User: The target is an archaeal Roadblock/LAMTOR2 domain-containing protein: MSEVKEIKKARQNLKKTLRALVESDDNLLGALLVDSRPGMSAGMPLSSYIRDEESKVGPSGGRKDILGGTILEARDKIKRLSDKDRLNLGDLKRSMIEGKNGLSILIPLPEAEAILLIWGGKKTNVGFVYTVLRNLAEKISDLTMKAA

The starting nanobody is: QVQLQESGGGLVQAGGSLRLSCAASGGISSSYAMGWFRQAPGKEREFVAASWLSGGITYYADSVRGRFTISRDNAKNTVYLEMNSLKPEDTAVYYCAAGQDFYPKGVVGDDDDFWGQGTQVTVSS

Predicted starting complex, target first:
């Protein structure tokens, strides 16, 4: 059926796009897309690309499933700062967490009802990553809607 | 090569229970999830439940909230779906799946996913 083939193509393209995102900077280590629909599947990993190399940064043992709940909680708490009765920043577009060993960027994809998390080491070029995200976030959102 | 074999389906009255099993052979990466999808006649295949083998964290479709439980036996490379309080709308072919990516639409994957042949569950009113 042509719809089945379109879904499979979108899934393949989504995987390729996440890989291209991570590989756009040698210091990026992984990308994870999780379901953000309210309910029993909230936080479920949908797609990911994680480099096969040892690093202090990233989910221990490749356990991407442990991140989903935390991503949702972080999105909710950070979004509250954007509320009208706080900073009044409008809808959350993205948030960055910078730590001693590296960084992560959380990007809500509201049309796809998903959240993208990317992470990398401390030498990650944040400005360049934002430029790449500006070019790819809508594509990832569109592919996620078709794939999920 | 990984192969998945479902068992445990059958006919049951509404309100009853069934336990499905899915045995995996051929070795599955610890990064792979295992889970269940179902397809009723004339409908698209839909997600039911998933568990990541390495972490044991579980996810469910809202339609089975509180009634179904996914679990695993690591020694046997087997995952289970305990189905309680069954309803006629749960009637479907239930498929076991394994993969790194799980999507709410249960389209049969190409290269990265493994699927079983399916087991019929029929819930009579």
């Amino acid at each position: 059926m042509s719809e089945v083939k379109e879904i499979k193509k979108a899934r393949q393209n989504l995987k390729k796009t996440l890989r291209a995102l991570v590989e756009s900077d040698d210091n990026l280590l992984g990308a994870l897309l999780v379901d953000s629909r309210p309910g029993m599947s909230a936080g479920m990993p949908l797609s990911s690309y994680i480099r096969d190399e040892e690093s202090k940064v990233g989910p221990s043992g490749g356990r991407k499933d442990i991140l989903g709940g935390t991503i949702l909680e972080a999105r909710d708490k950070i979004k509250r700062l954007s509320d009208k009765d706080r900073l009044n920043l409008g809808d959350l577009k993205r948030s960055m967490i910078e730590g001693k060993n590296g960084l992560s960027i959380l990007i809500p994809l509201p049309e796809a009802e998903a959240i993208l998390l990317i992470w990398g080491g401390k030498k990650t070029n944040v400005g360049f990553v934002y430029t790449v995200l500006r070019n790819l976030a809508e594509k990832i959102s569109d592919l996620t809607m078709k794939a999920a | 090569q990984v192969q998945l074999q479902e068992s445990g389906g059958g006919l049951v009255q509404a309100g009853g229970s069934l336990r499905l099993s899915c045995a995996a052979s051929g070795g599955i990466s610890s990064s792979y999830a295992m889970g269940w999808f179902r397809q009723a006649p004339g409908k698209e295949r839909e997600f039911v439940a998933a568990s990541w083998l390495s972490g044991g964290i579980t996810y469910y479709a809202d339609s089975v909230r509180g009634r179904f439980t996914i679990s695993r036996d690591n020694a046997k490379n087997t995952v289970y779906l305990e189905m309680n309080s069954l309803k006629p709308e749960d009637t479907a072919v239930y498929y076991c799946a394994a993969g790194q990516d799980f999507y709410p639409k249960g389209v049969v994957g190409d290269d990265d996913d493994f699927w079983g042949q399916g087991t019929q569950v029929t819930v009579s009113s």

Where is the site?

Reply: It spans the target's Met40–Pro45 loop, a strand carrying Leu46, the region around Asp65, and helices bearing Arg11, Lys15 and Ala147. Numbering runs sequentially along each chain, without an antibody scheme. All structures and binding effects here are computed estimates, with no experimental test behind them.

User: What do the mutations Y59K, Y103N and P104Q do together?

Reply: Predicted affinity falls sharply, with no reliable pose. In the starting design, CDR2's Tyr59 lies against the target's Ser41–Pro45 stretch, while CDR3's Tyr103 and Pro104 cover target Leu46 and Ala148, respectively. Flexible polar replacements probably fit these surfaces poorly.

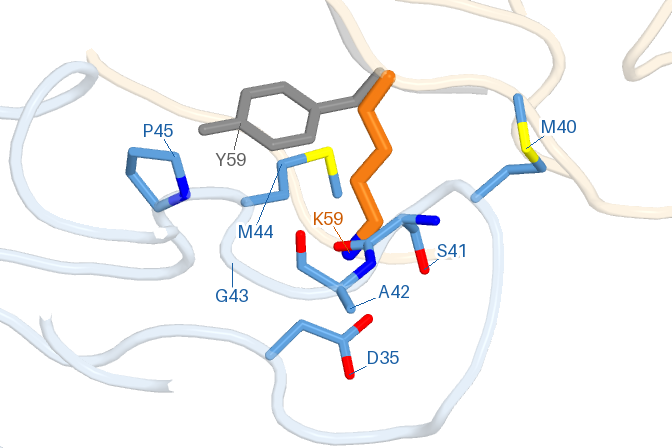
Y59K, overlaid on the earlier pose near Gly43, Met44 and Pro45, with the old side chain gray, the new orange and target residues blue. Here and below, any dashes link polar atoms that lie close in one sampled model; only those that persist from model to model count as bonds in the text.

User: And P104Y, K105D and D110Y in CDR3?

Reply: Predicted binding is greatly reduced, and the placement is uncertain. Originally, Lys105's backbone hydrogen-bonds to target Arg11, and Asp110 to target Gln12. Changing charges while removing a rigid proline may unsettle the loop.

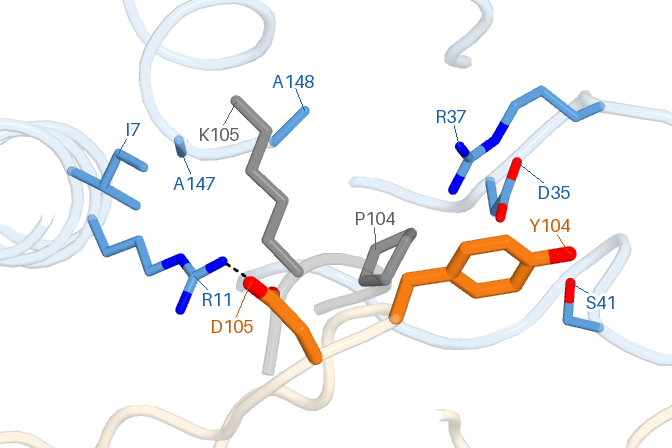
P104Y and K105D near target Arg11, Arg37 and Ala148.

User: What about G55H with D101Y?

Reply: This variant is far less likely to bind, by the model, which finds no dependable pose. Tyrosine cannot reproduce the salt bridge from CDR3's Asp101 to target Lys15, and histidine may crowd the CDR2 turn near target Asp65.

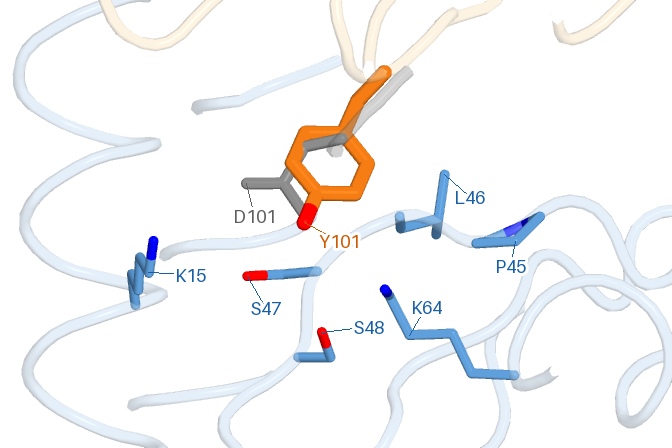
D101Y near target Lys15, Leu46 and Ser47.

User: How do Y103W and K105R fare?

Reply: Predicted affinity is higher, making this the incumbent. Trp103 keeps tyrosine's contacts with target Arg11, Leu46 and Ala147, adds Leu14, Thr144 and Ala148, and hydrogen-bonds to Leu46's backbone. The larger ring seems to fill this mostly nonpolar patch better. Arg105 may also contribute, forming a salt bridge with target Asp35, though near positively charged Arg37.

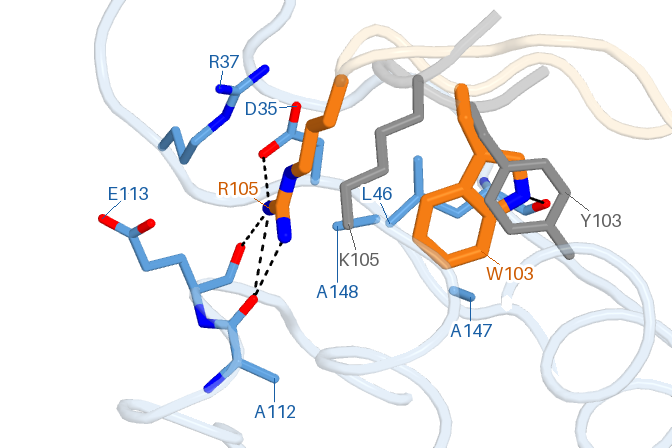
Y103W and K105R near target Asp35, Arg37, Leu46 and Ala147.

User: What follows from W103F and R105P?

Reply: The predicted effect is strongly negative, leaving no trustworthy pose. Phenylalanine lacks tryptophan's reach and hydrogen-bond donor, while proline cannot bridge to target Asp35 and constrains the backbone. Either could be responsible.

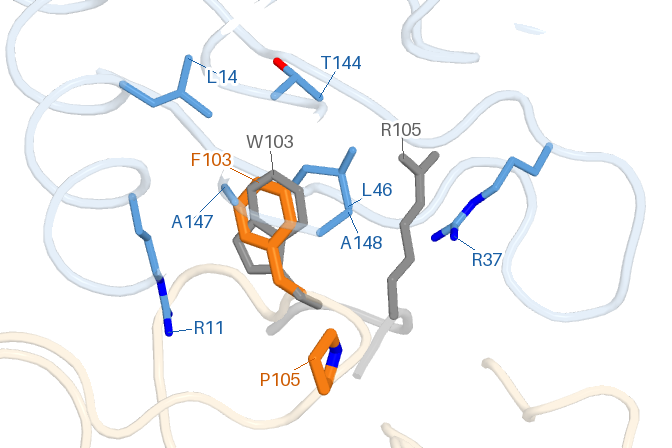
W103F and R105P near target Leu14, Arg37 and Leu46.

User: And Y59L with W103Y?

Reply: Predicted affinity drops steeply, and the complex cannot be placed confidently. Tyrosine at 103 is tolerated in the starting design, so suspicion also falls on Leu59, which lacks the ring and hydroxyl that meet the target's Gly43 loop.

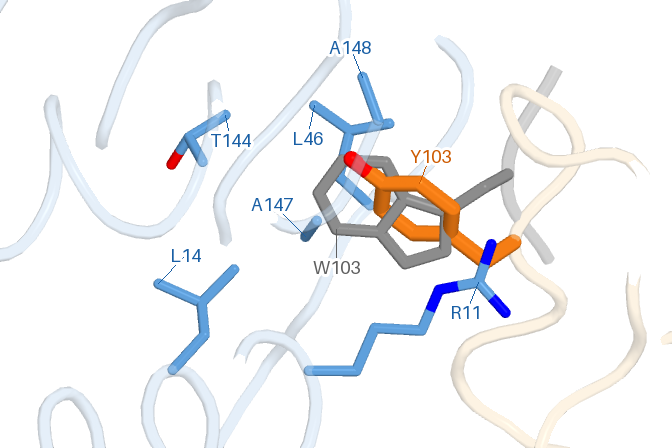
W103Y near target Arg11, Leu14 and Leu46.

User: What happens with W52H and G109P?

Reply: Predicted binding is much reduced. CDR2's Trp52 covers target Met44, Pro45, Lys64 and Asp65; the smaller histidine retains only Asp65, suggesting a cost from lost nonpolar packing. CDR3's position 109 only grazes the target either way, but the binder's Asp101 loses its salt bridge.

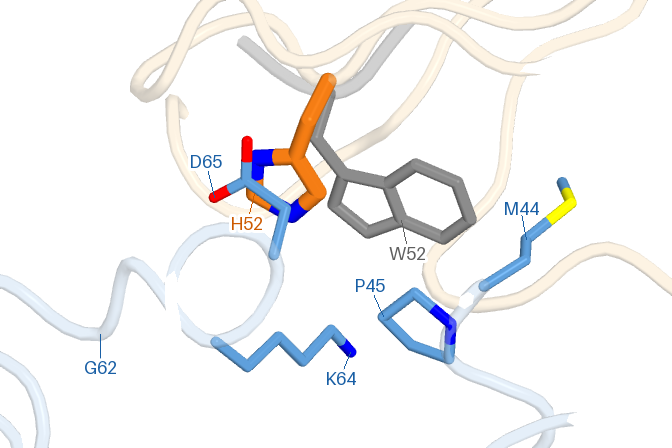
W52H near target Met44, Pro45 and Asp65.

User: How about I28L, I57S and V107Q?

Reply: Predicted affinity rises, and all three carry forward. In CDR2, Ser57 gives up isoleucine's packing against target Ile66 but adds hydrogen bonds to Asp65's side chain and backbone. A small hydroxyl plausibly suits that acidic neighbor. Binder positions 28 and 107 make no stable contact before or after, though indirect effects remain possible.

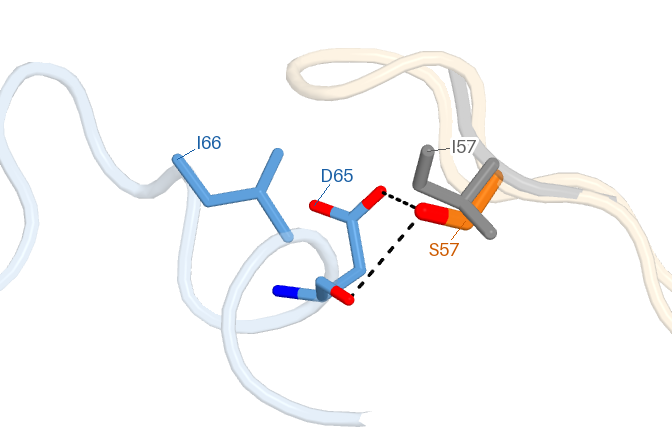
I57S beside target Asp65 and Ile66.

User: What do S31Y and W52P do?

Reply: By the model, binding becomes much less likely, with no clear pose. Proline removes the broad ring over target Met44 and Pro45 and may distort CDR2. CDR1's Ser31 only brushes target Gly62, so tyrosine's role there is unclear.

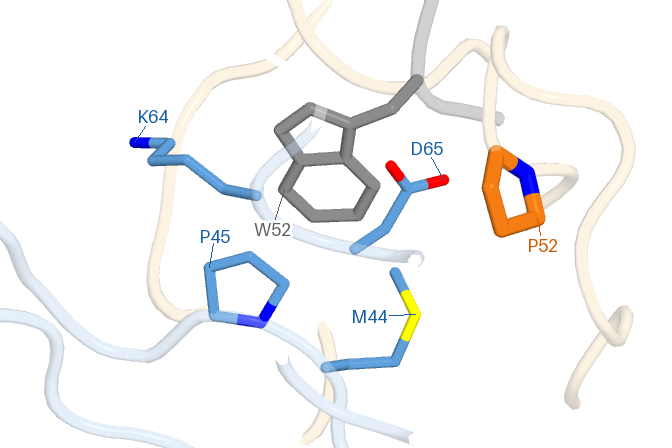
W52P near target Met44, Pro45 and Asp65.

User: And Y59R with D110E?

Reply: Predicted affinity is far lower. Arg59 hydrogen-bonds to target Ala42's backbone but loses tyrosine's contacts with Gly43 and Pro45. Glu110 keeps its charge yet loses the salt bridge to target Lys15, so length may matter. Two CDR2 hydrogen bonds to target Asp65 also disappear.

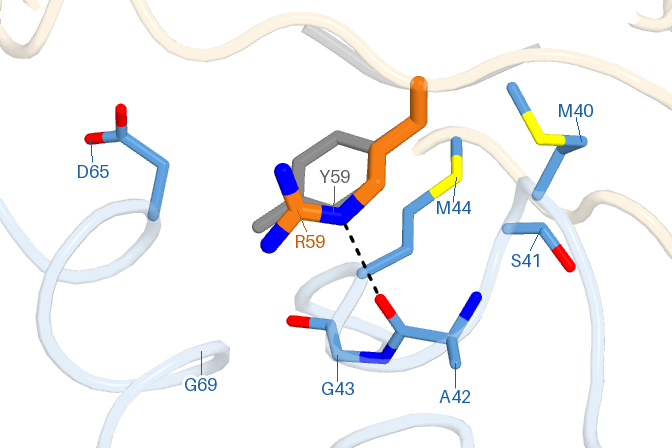
Y59R near target Ser41, Ala42, Gly43 and Met44.

User: What about G55S and D111E?

Reply: The predicted effect is negative. Ser55 bonds to target Asp65 through its side chain instead of its backbone, while the binder's Gly56 and Ser57 each lose a bond there, suggesting a shifted turn. In CDR3, Glu111 loses aspartate's hydrogen bond to target Gln12.

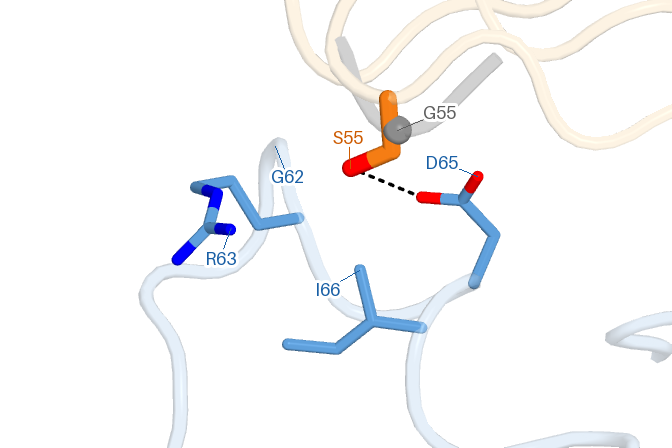
G55S near target Arg63 and Asp65.

User: How do W52G and G56K fare?

Reply: Predicted binding is severely reduced, without a credible pose. Gly52 has no side chain to cover target Met44 and Pro45, and lysine may strain the turn where Gly56's backbone bonds to target Asp65.

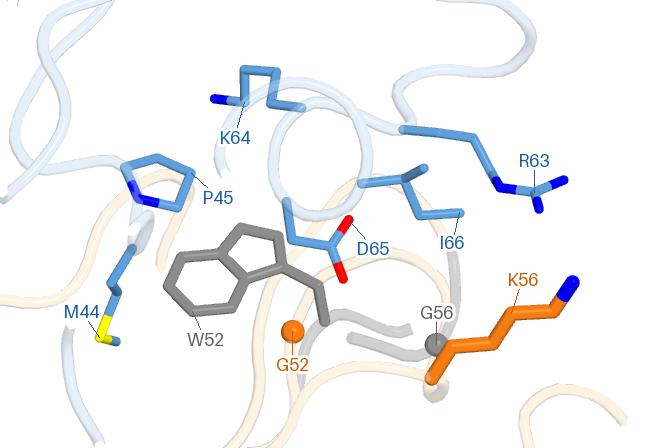
W52G and G56K near target Met44, Pro45 and Asp65.

User: And G106Y with Q107G?

Reply: Predicted binding is improved, giving a new incumbent. Gly106 hardly meets the target, whereas Tyr106 rests on target Ile7 and hydrogen-bonds through its backbone to Arg11. Gly107, like glutamine, makes no lasting contact but may help CDR3 bend. The gain comes despite Arg105 losing its salt bridge to target Asp35.

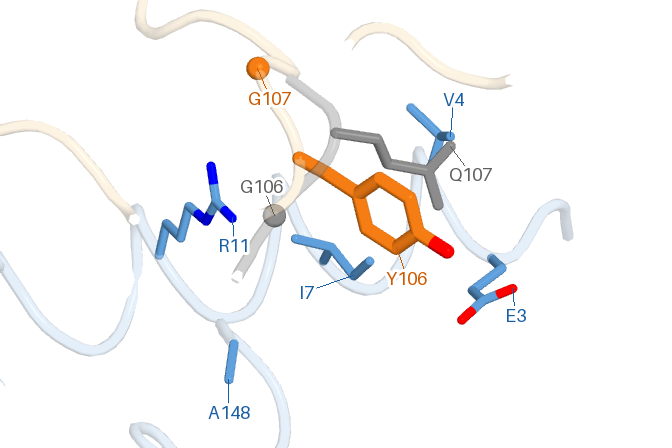
G106Y and Q107G near target Val4, Ile7 and Arg11.

User: What comes of Y59F and P104W?

Reply: Predicted affinity falls. Phe59 preserves the packing but, without a hydroxyl, loses the bond to target Gly43's backbone. Trp104 leaves proline's contact with target Ser41 and reaches the Leu46–Ala147 patch, possibly competing with the binder's Trp103.

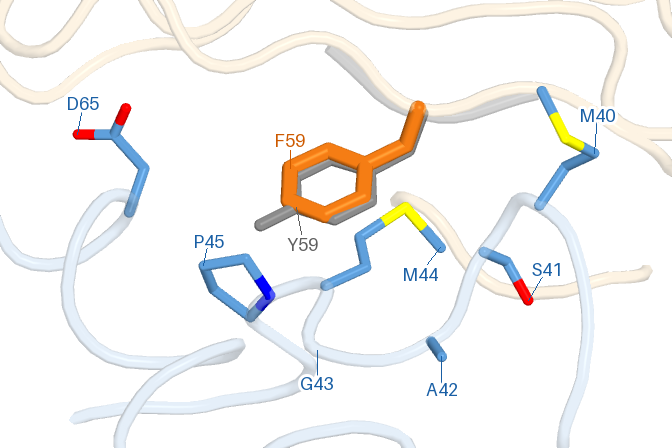
Y59F near target Gly43, Met44 and Pro45.

User: What about R105L and D111N?

Reply: The predicted effect is heavily negative. Both original residues barely reach the target, while Leu105's backbone bonds to target Arg11 and Asn111 bonds to target Gln12. These local gains do not explain the outcome, although the binder's Gln100 and Asp101 lose hydrogen bonds to target Lys64 and Ser48, respectively.

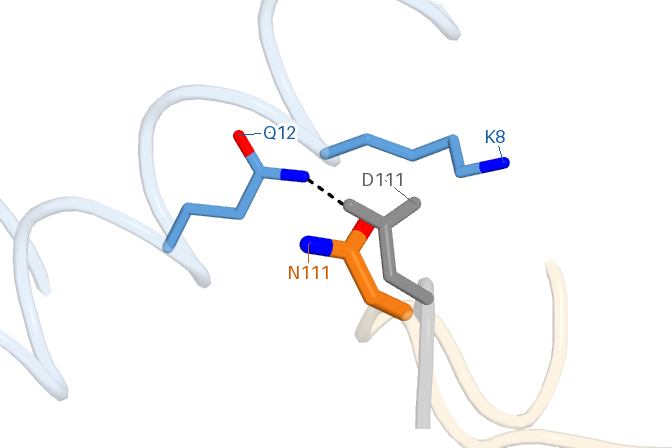
D111N near target Lys8 and Gln12.

User: And G56A with Y106F?

Reply: Predicted affinity is much lower. Binder positions 55 and 56 both lose backbone bonds to target Asp65, suggesting that even a methyl group disturbs this turn. Phe106 packs against target Val4 and Ile7 but loses the backbone bond to Arg11. Their separate costs are unknown.

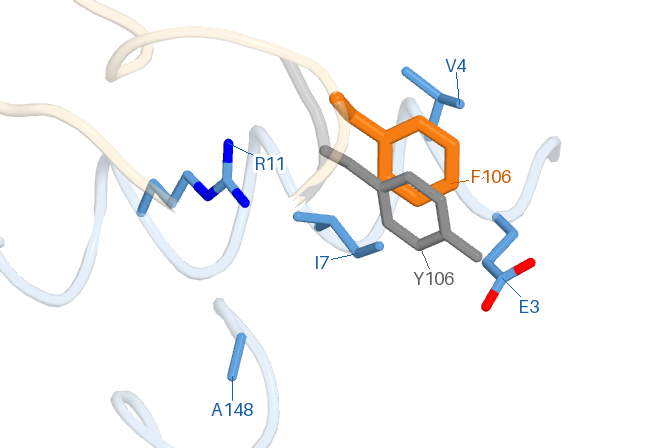
Y106F near target Val4, Ile7 and Arg11.

User: Which design is best overall?

Reply: The incumbent carrying I28L, I57S, Y103W, K105R, G106Y and V107G has a confidently modeled interface and far higher predicted affinity than the start: QVQLQESGGGLVQAGGSLRLSCAASGGLSSSYAMGWFRQAPGKEREFVAASWLSGGSTYYADSVRGRFTISRDNAKNTVYLEMNSLKPEDTAVYYCAAGQDFWPRYGVGDDDDFWGQGTQVTVSS

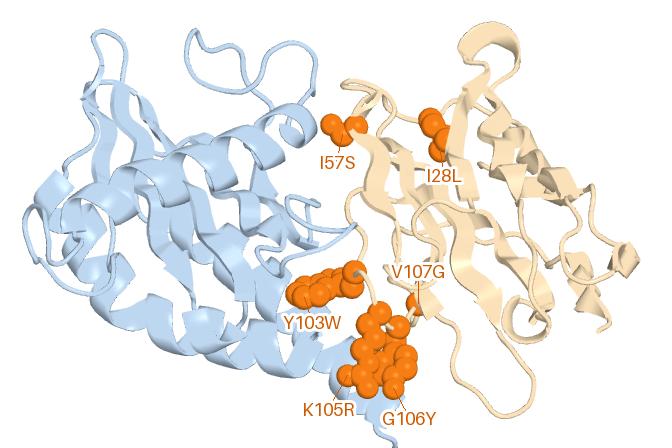
The final complex, with the target pale blue, the binder pale orange and side chains differing from the start as orange spheres.

User: What does this target want from a binder?

Reply: The predictions favor aromatics at the main packing sites: Trp52 over target Met44 and Pro45, Tyr59 with its hydroxyl toward target Gly43, Trp103 against target Leu14, Leu46 and Ala147, and Tyr106 on target Ile7. Around target Asp65, they favor a compact, hydrogen-bonding Gly55–Gly56–Ser57 turn. The binder's aspartates complement target lysines, with Asp101 meeting Lys64, and Asp110 and Asp112 meeting Lys15.

The models argue against shrinking the tryptophans, replacing Tyr59, adding side chains to the turn's glycines, or swapping Arg105 for a nonpolar residue. Because the mutations come in groups, these preferences are inferences, and a new contact is worth judging by what the rest of the interface loses.